This site posed a mixed chemical problem: a binder had to cover the greasy leucines at the end of a helix and the hydrophobic side chains of nearby strands, while accommodating charged residues and backbone groups that would otherwise hydrogen-bond with water. The target was a KTSC domain-containing protein from Candidatus Saccharibacteria, possibly just one domain of it, and the binder was a nanobody. All structures and binding effects here were computational predictions, with no experimental measurements behind them.

Target sequence: MVRSTIPHTVWIDKQAYRLVNADIDGRRFNLRYESIPELGKSEFEFTIGFETFYSPSDKDVEEEFTKRLELLGGTIERPND

Starting nanobody: QVQLVQSGGGLVQAGGSLRLSCAASVRLSKYWVMGWYRQAPGKQRELVADINSLDTKRYADSGKGRFTISRDNAKNTVYLQMNRLKPEDTAVYYCHARNVRDPDEEAWGQGTQVTVSS

In silico complex, binder last:
């Protein structure tokens, strides 16, 4: 399981994405997401990467992740109609 | 109003490369996402790639590993490097920009034809 602060599912433009790879090396994070396929193969992917200073808390990681997701137009909460 | 001016494109043989450029008329705030969509005849316009102010990038699977999006903030410009082009990449490519904080703030470029011959 990836660290509890890293969302397994996120949404961009009402499209759900799942975490498919987490490469975490100390303060460096590379988190790859793929759209959840409706007909077998995912159509889109993205990677959120960042580096923190010092030993990051779970809150530090969550804040850096959320900032980057929001600036792509994404949310960690399922959008409503 | 944001205006997007595209350059690049043209005719290339399969396996070749092209680089598309798109310049915004004004400096865009951190809330803007820029990228490319493409539309082949008889098909719906589809996202190819986009990029935000922190270089977070989203790619369509169709161009994964072959296309790279990047930006130059000093020039208000984004680029799409397209390598190992295939005939199925033939389409009109449109630059797109949107404000994630205001869905009414959106702009499209004029479009550029990319034709990949077999």
């Amino acid at each position: 399981m990836v660290r509890s602060t890293i969302p397994h599912t996120v949404w961009i433009d009402k499209q759900a994405y799942r975490l498919v790879n987490a490469d975490i090396d100390g303060r460096r994070f590379n988190l790859r997401y793929e759209s959840i396929p409706e007909l077998g193969k995912s159509e889109f992917e993205f990677t959120i990467g960042f580096e923190t200073f010092y030993s990051p808390s779970d809150k530090d990681v969550e804040e850096e992740f959320t900032k980057r997701l929001e600036l792509l137009g994404g949310t960690i909460e399922r959008p409503n109609d | 109003q944001v205006q997007l001016v595209q350059s690049g494109g043209g005719l290339v043989q399969a396996g070749g490369s092209l680089r598309l450029s798109c310049a915004a008329s004004v400096r865009l705030s951190k809330y803007w996402v820029m990228g490319w969509y493409r539309q082949a005849p008889g098909k719906q316009r589809e996202l190819v790639a986009d990029i935000n102010s922190l270089d977070t990038k989203r790619y369509a699977d169709s161009g994964k590993g072959r296309f790279t999006i990047s930006r130059d903030n000093a020039k208000n410009t984004v680029y799409l490097q397209m390598n190992r082009l295939k005939p199925e990449d033939t389409a009109v490519y449109y630059c797109h920009a949107r404000n994630v904080r205001d869905p009414d703030e959106e702009a499209w470029g004029q479009g550029t034809q990319v034709t990949v011959s077999s």

Numbering runs sequentially along each chain rather than by an antibody scheme. Every mutation was in the binder, and each trial was built on, and compared with, the best design so far.

## Trial 1: Positions 58 and 59

Arg58→Ser + Tyr59→Arg, both in CDR2, gave a large predicted loss. Arg58 had packed against the target's Ile12 and Phe46, formed a salt bridge with Asp13 and hydrogen-bonded to Tyr17. Tyr59 had shared a backbone hydrogen bond with target Glu45. The variant could not be docked reliably. Serine lacks arginine's reach and charge, a plausible cause, though either mutation could have contributed.

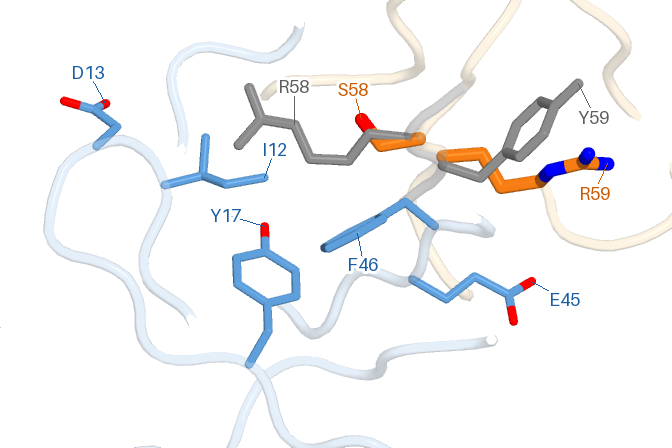
Arg58→Ser + Tyr59→Arg near target Asp13, Tyr17 and Glu45, with old side chains gray, new ones orange and target residues blue. These views use one predicted model apiece and draw its polar contacts as dashes; the description keeps to bonds found in a majority of the models.

## Trial 2: Positions 50 and 52

Computed binding fell sharply with Asp50→Lys + Asn52→Phe in CDR2. Asp50 had only grazed target Leu72, but Asn52 had nestled against Leu71 and Leu72 while hydrogen-bonding to the backbone of Arg68 and Leu71. Phenylalanine cannot make those bonds. With a charge reversal alongside it and no dependable structure, the blame could not be divided.

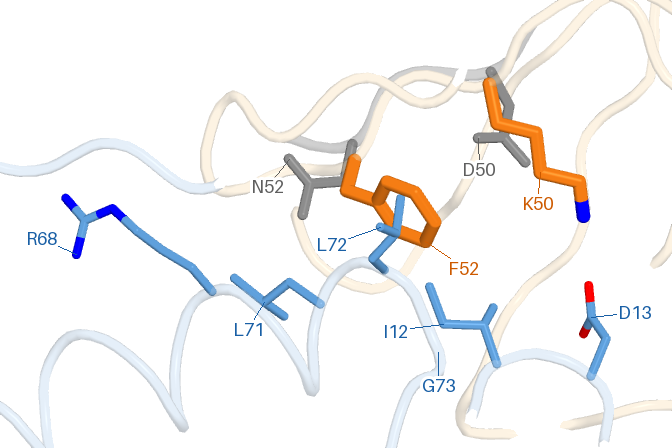
Asp50→Lys + Asn52→Phe, overlaid on the earlier pose near target Arg68, Leu71 and Leu72.

## Trial 3: Positions 50 and 53

Asp50→Phe + Ser53→Tyr was expected to hurt badly. These small CDR2 residues had brushed the target's Leu72 and Leu71, respectively. Aromatic rings can suit leucines, but the model found no convincing placement, perhaps because there was too little room.

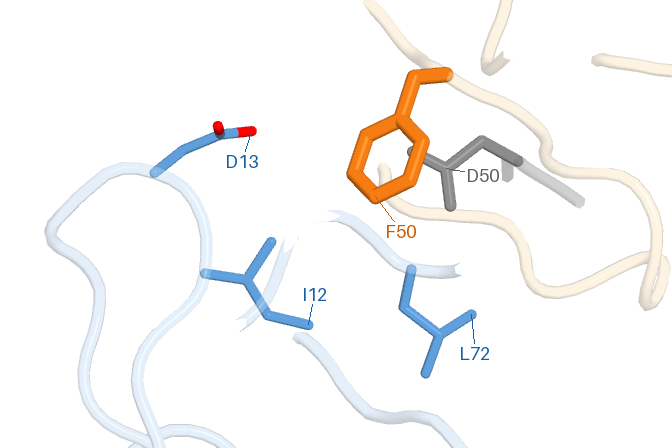
Asp50→Phe near target Ile12, Asp13 and Leu72.

## Trial 4: Positions 54 and 56

Leu54→Ile + Thr56→Tyr in CDR2 made the nanobody much less likely to bind, by the model. Leu54 had rested on target Lys67, Arg68 and Leu71, whereas isoleucine kept only Leu71. Thr56 had made glancing contacts; tyrosine packed against target Ile48, Arg68 and Leu72 and hydrogen-bonded to Arg68 and the Gly49 backbone. New contacts were thus no guarantee of improvement. Isoleucine, branching closer to the backbone, may have fitted the helix poorly, or tyrosine may have displaced it.

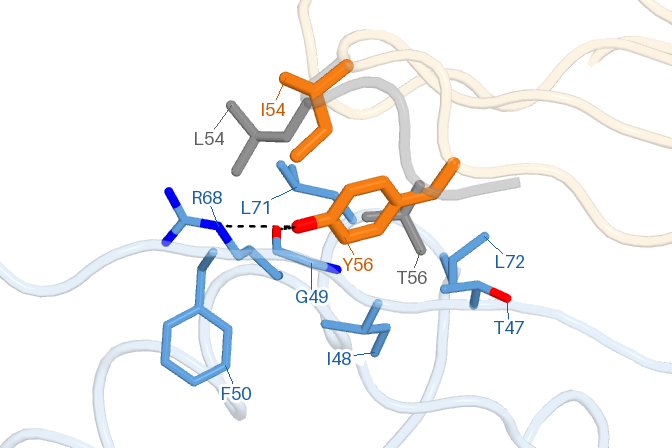
Leu54→Ile + Thr56→Tyr beside target Ile48, Gly49, Arg68 and Leu71.

## Trial 5: Position 100

On its own, Val100→Tyr in CDR3 produced a large predicted loss. Valine had sat against target Gly73, just past the helix, and the variant had no trustworthy pose. Packing on glycine brings a side chain right up to the backbone, which probably left little space for a ring.

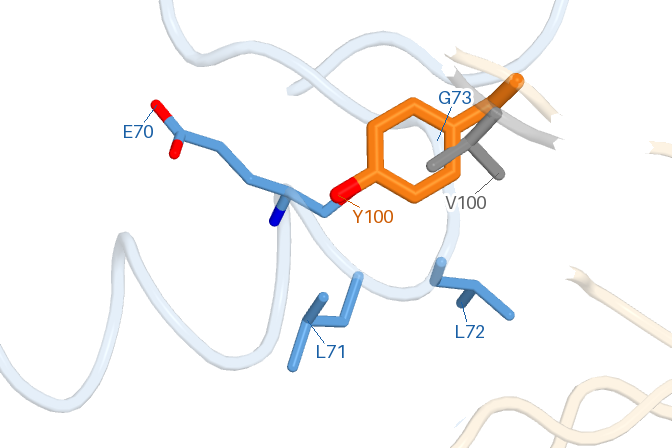
Val100→Tyr near target Leu71, Leu72 and Gly73.

## Trial 6: Positions 50 and 59

With Asp50→Phe + Tyr59→Thr, computed binding went down. Thr59 preserved the backbone bond to target Glu45, but Phe50 found no stable contact. Elsewhere, the binder's Val33 stopped packing on target Leu72, and its Arg98 lost a hydrogen bond to that leucine's backbone. The ring may have disturbed this neighborhood, although it was not tested alone.

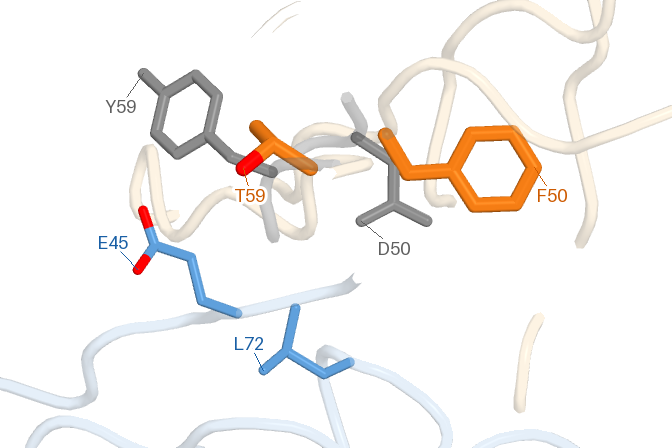
Asp50→Phe + Tyr59→Thr with target Glu45 and Leu72.

## Trial 7: Positions 50 and 98

A large predicted loss followed Asp50→Thr + Arg98→Gln. In CDR3, Arg98 had linked target Asp13, through a salt bridge, with the Leu72 backbone. Glutamine can donate hydrogen bonds but is shorter and uncharged. That could explain the uncertain docking, though replacing Asp50, at the edge of target Leu72, may also have mattered.

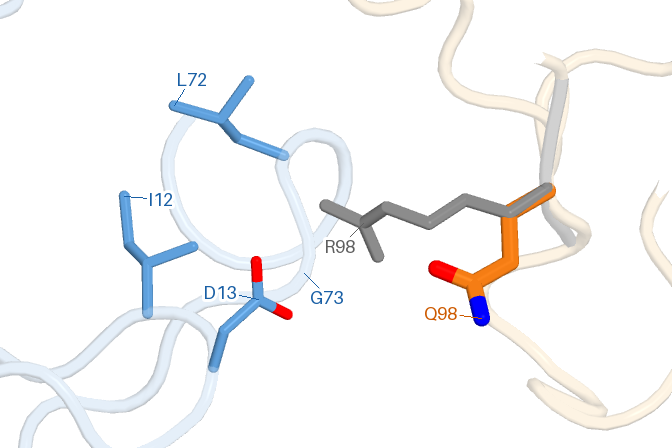
Arg98→Gln, overlaid on the earlier pose near target Asp13 and Leu72.

## Trial 8: Positions 30 and 58

Lys30→Phe + Arg58→Tyr left binding far less likely, by the model, and the pose unresolved. Lys30, in CDR1, had scarcely reached target Leu71. Suspicion fell more on position 58, where tyrosine could offer packing and a hydroxyl but no charge for target Asp13.

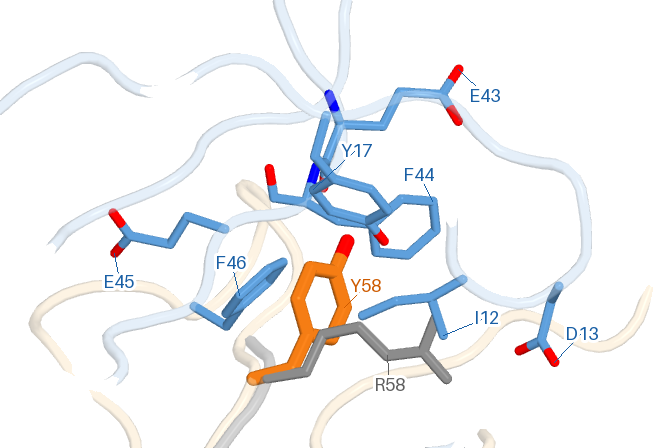
Arg58→Tyr, overlaid on the earlier pose near target Ile12, Asp13, Tyr17 and Phe46.

## Trial 9: Position 58

Arg58→Phe alone sent computed binding steeply down, leaving no reliable complex. A ring might seem a good partner for target Ile12 and Phe46, but it cannot replace the bonds to Asp13 and Tyr17. This isolated mutation suggested that the pocket needed arginine's combination of a flexible hydrocarbon stem and a charged tip.

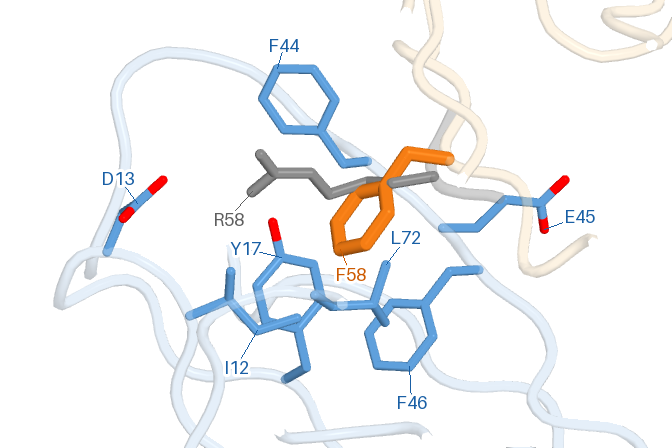
Arg58→Phe among target Ile12, Asp13, Tyr17 and Phe46.

## Trial 10: Positions 56 and 98

Thr56→Gln + Arg98→Gly was expected to hurt severely. Thr56 had lain loosely beside target Thr47, Ile48, Arg68 and Leu72, while glycine removed the side chain that had tied Asp13 to Leu72. The model could not settle on a pose. This echoed trial 7, again without isolating Arg98.

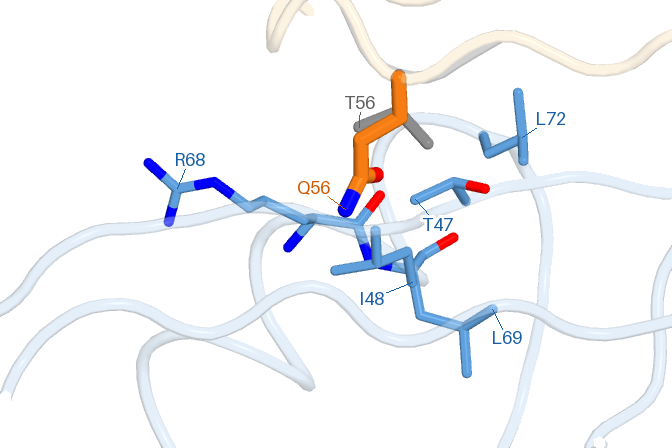
Thr56→Gln, overlaid on the earlier pose near target Ile48, Arg68 and Leu72.

## Trial 11: Position 52

The single mutation Asn52→Trp brought a large predicted loss, with no credible docking. Asparagine's compact amide had bonded to the backbone of target Arg68 and Leu71, near the end of the helix, where carbonyls often lack partners. Tryptophan was probably too bulky to do the same.

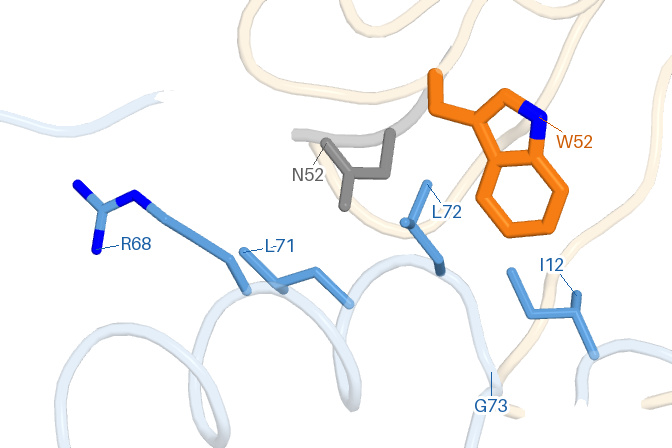
Asn52→Trp near target Arg68, Leu71 and Leu72.

## Trial 12: Positions 52 and 56

By the model, Asn52→Arg + Thr56→Ile was far less likely to bind, and its placement was uncertain. Arginine can donate hydrogen bonds, but it may have been too long for asparagine's niche and repelled by target Arg68. Isoleucine's effect at the lightly engaged position 56 could not be separated.

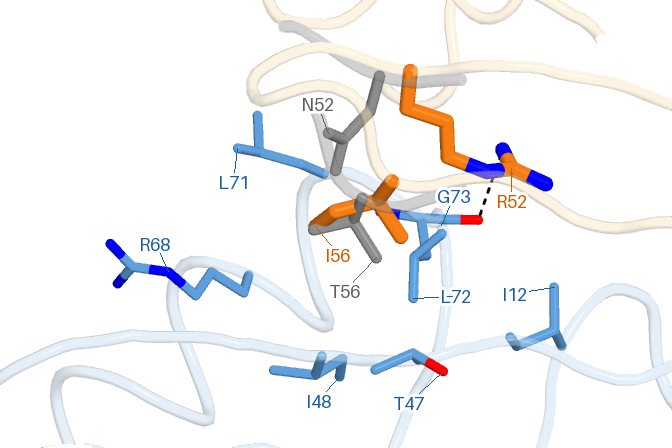
Asn52→Arg + Thr56→Ile near target Ile48, Arg68, Leu71 and Leu72.

## Trial 13: Position 59

Tyr59→Gly gave a predicted gain and became the best design so far. The backbone hydrogen bond at this position shifted from target Glu45 to Glu43. Tyrosine had been interacting through its main chain, so its ring was apparently dispensable, but the contacts did not show why removing it helped.

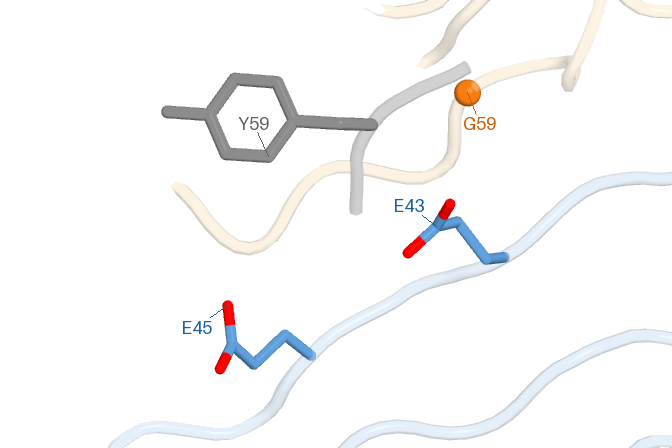
Tyr59→Gly beside target Glu43 and Glu45.

## Trial 14: Positions 30 and 57

Computed binding went up with Lys30→Glu + Lys57→Ala, and both were carried forward with Gly59. Glu30, like the lysine, only skimmed target Leu71. Position 57, in CDR2, shifted its faint contacts from target Glu43, Phe44 and Glu45 to Glu45, Phe46 and Thr47. The binder's Arg58 gained packing on target Tyr17, while Asn52 lost its bond to the Leu71 backbone. A subtle reseating may have helped, but neither mutation could be credited individually.

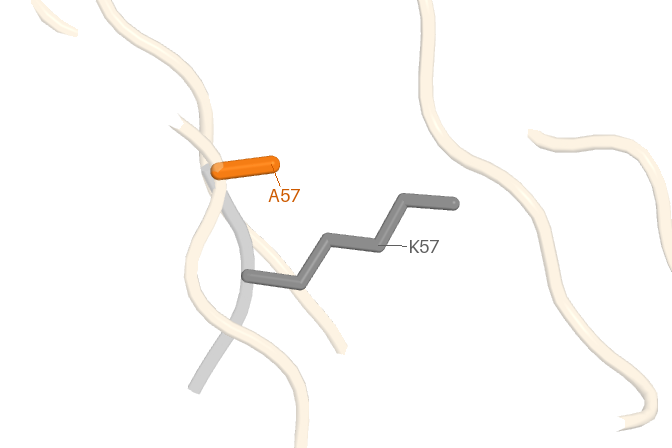
Lys57→Ala, with no target residue close enough to be drawn.

## Trial 15: Position 56

Thr56→Ile left computed binding about level and was not kept. Threonine by now packed on target Ile48; isoleucine retained that contact and added Arg68. Both branched side chains seemed acceptable here, which pointed toward Arg52 as the problem in trial 12, albeit in a different background.

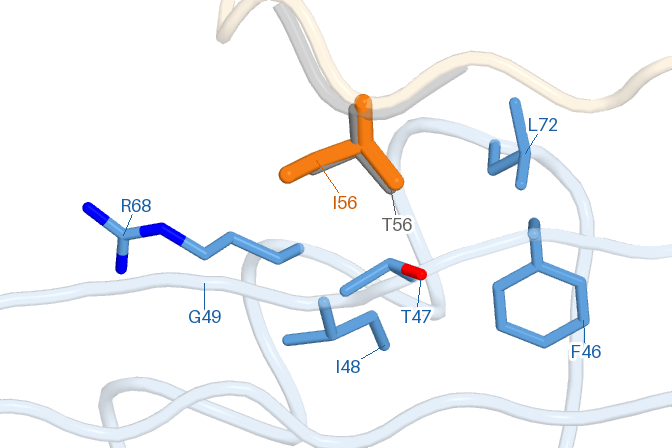
Thr56→Ile beside target Ile48 and Arg68.

## Trial 16: Position 59

Gly59→Leu was expected neither to help nor to hurt, so glycine stayed. In the best design so far, Gly59 bonded to the backbone of target Glu45, and leucine did likewise. Glycine's tiny size and flexibility therefore seemed unnecessary for this main-chain pairing.

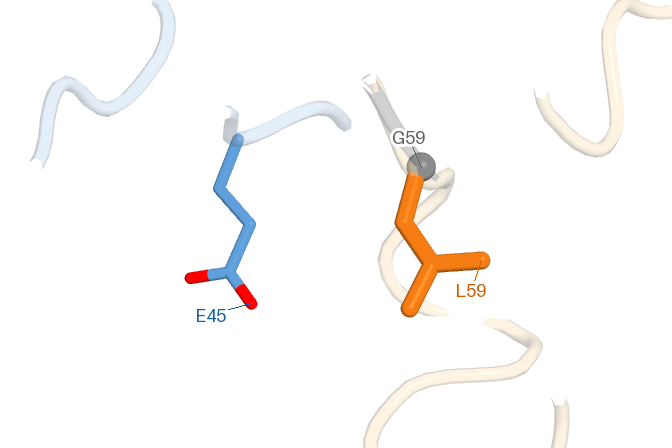
Gly59→Leu beside target Glu45.

## Trial 17: Positions 54 and 56

Leu54→Val + Thr56→Tyr caused a large predicted loss and could not be positioned with confidence. Valine offered less reach toward target Lys67, Arg68 and Leu71, while tyrosine added bulk where threonine had met Ile48. As in trial 4, losing Leu54 and introducing Tyr56 remained confounded.

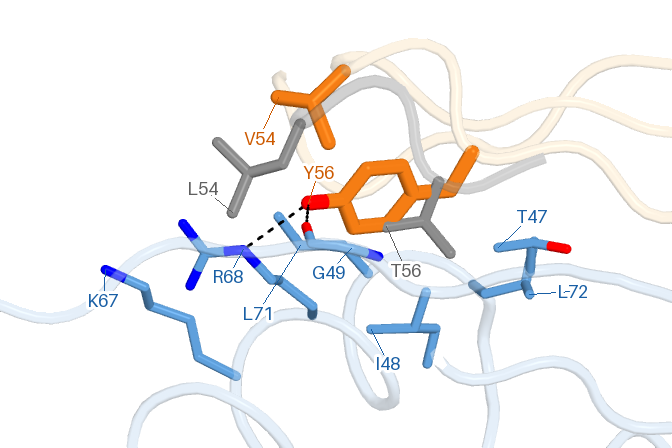
Leu54→Val + Thr56→Tyr near target Ile48, Lys67, Arg68 and Leu71.

## Trial 18: Positions 51 and 100

Computed binding dropped heavily with Ile51→Phe + Val100→Arg, and no firm pose emerged. Ile51, in CDR2, had hardly met target Leu72, whereas Val100 now packed on Leu71 as well as Gly73. Arginine may have been too large, as tyrosine seemed to be, though Phe51 could also have distorted the binder.

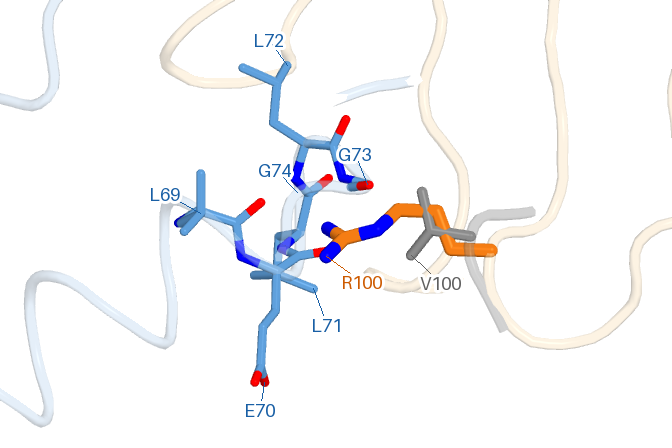
Val100→Arg, overlaid on the earlier pose near target Leu71 and Gly73.

## Trial 19: Positions 52 and 58

Asn52→Leu + Arg58→Thr was expected to hurt greatly. Leucine is close to asparagine in size but cannot make its bond to the target's Arg68 backbone, and threonine has no charge for Asp13 and little reach toward Ile12, Tyr17 and Phe46. Either change might account for the lack of a dependable complex.

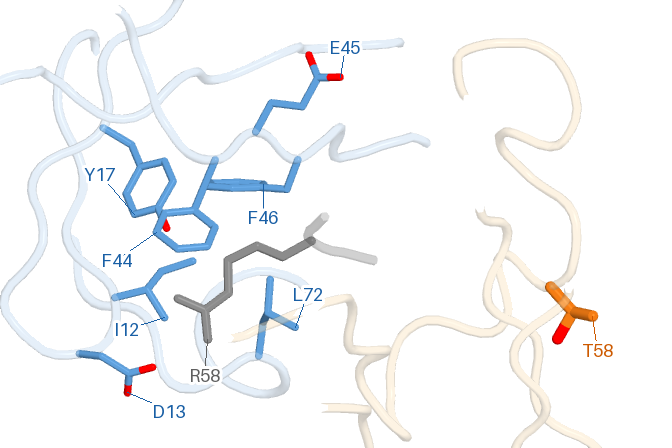
Arg58→Thr, overlaid on the earlier pose near target Ile12, Asp13, Tyr17 and Phe46.

## What the target wants

The best design overall came from trial 14 and carried Lys30→Glu + Lys57→Ala + Tyr59→Gly. It showed a large predicted gain over the start, with a confidently modelled interface.

Final nanobody: QVQLVQSGGGLVQAGGSLRLSCAASVRLSEYWVMGWYRQAPGKQRELVADINSLDTARGADSGKGRFTISRDNAKNTVYLQMNRLKPEDTAVYYCHARNVRDPDEEAWGQGTQVTVSS

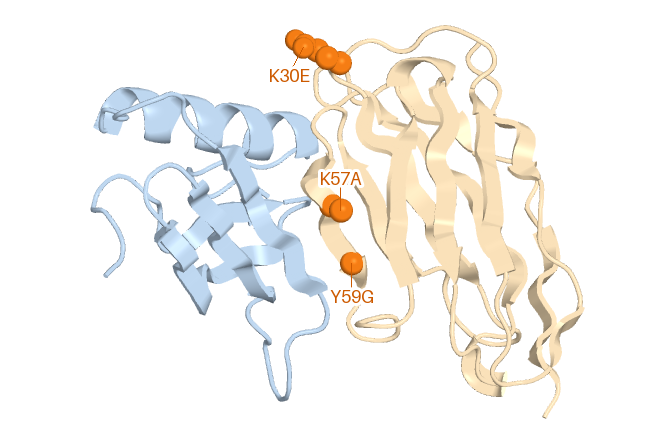
The final complex, with the target pale blue, the binder pale orange and side chains that differ from the start as orange spheres.

The predictions favored keeping the binder's Arg58 for the pocket around target Asp13, a small polar Asn52 against the end of the helix, and a compact hydrophobic Val100 over Gly73. Each had support from a single mutation. They also favored retaining Arg98 for Asp13 and Leu54 for the helix surface, although these were changed only in pairs.

The binder's Tyr31 and Val33 covered the target's leucines, its Leu47 and Ala60 met Phe44, its Asp61 paired with the Glu43 backbone, and its Lys64 formed a salt bridge with Glu45; none was varied. Binder position 56 accepted threonine or isoleucine, and position 59, working through its backbone, did better with glycine or leucine than with tyrosine. The predicted gains came from side chains with little direct contact. Above all, the predictions favored avoiding bulky replacements around the helix end and preserving the arginines that met target Asp13.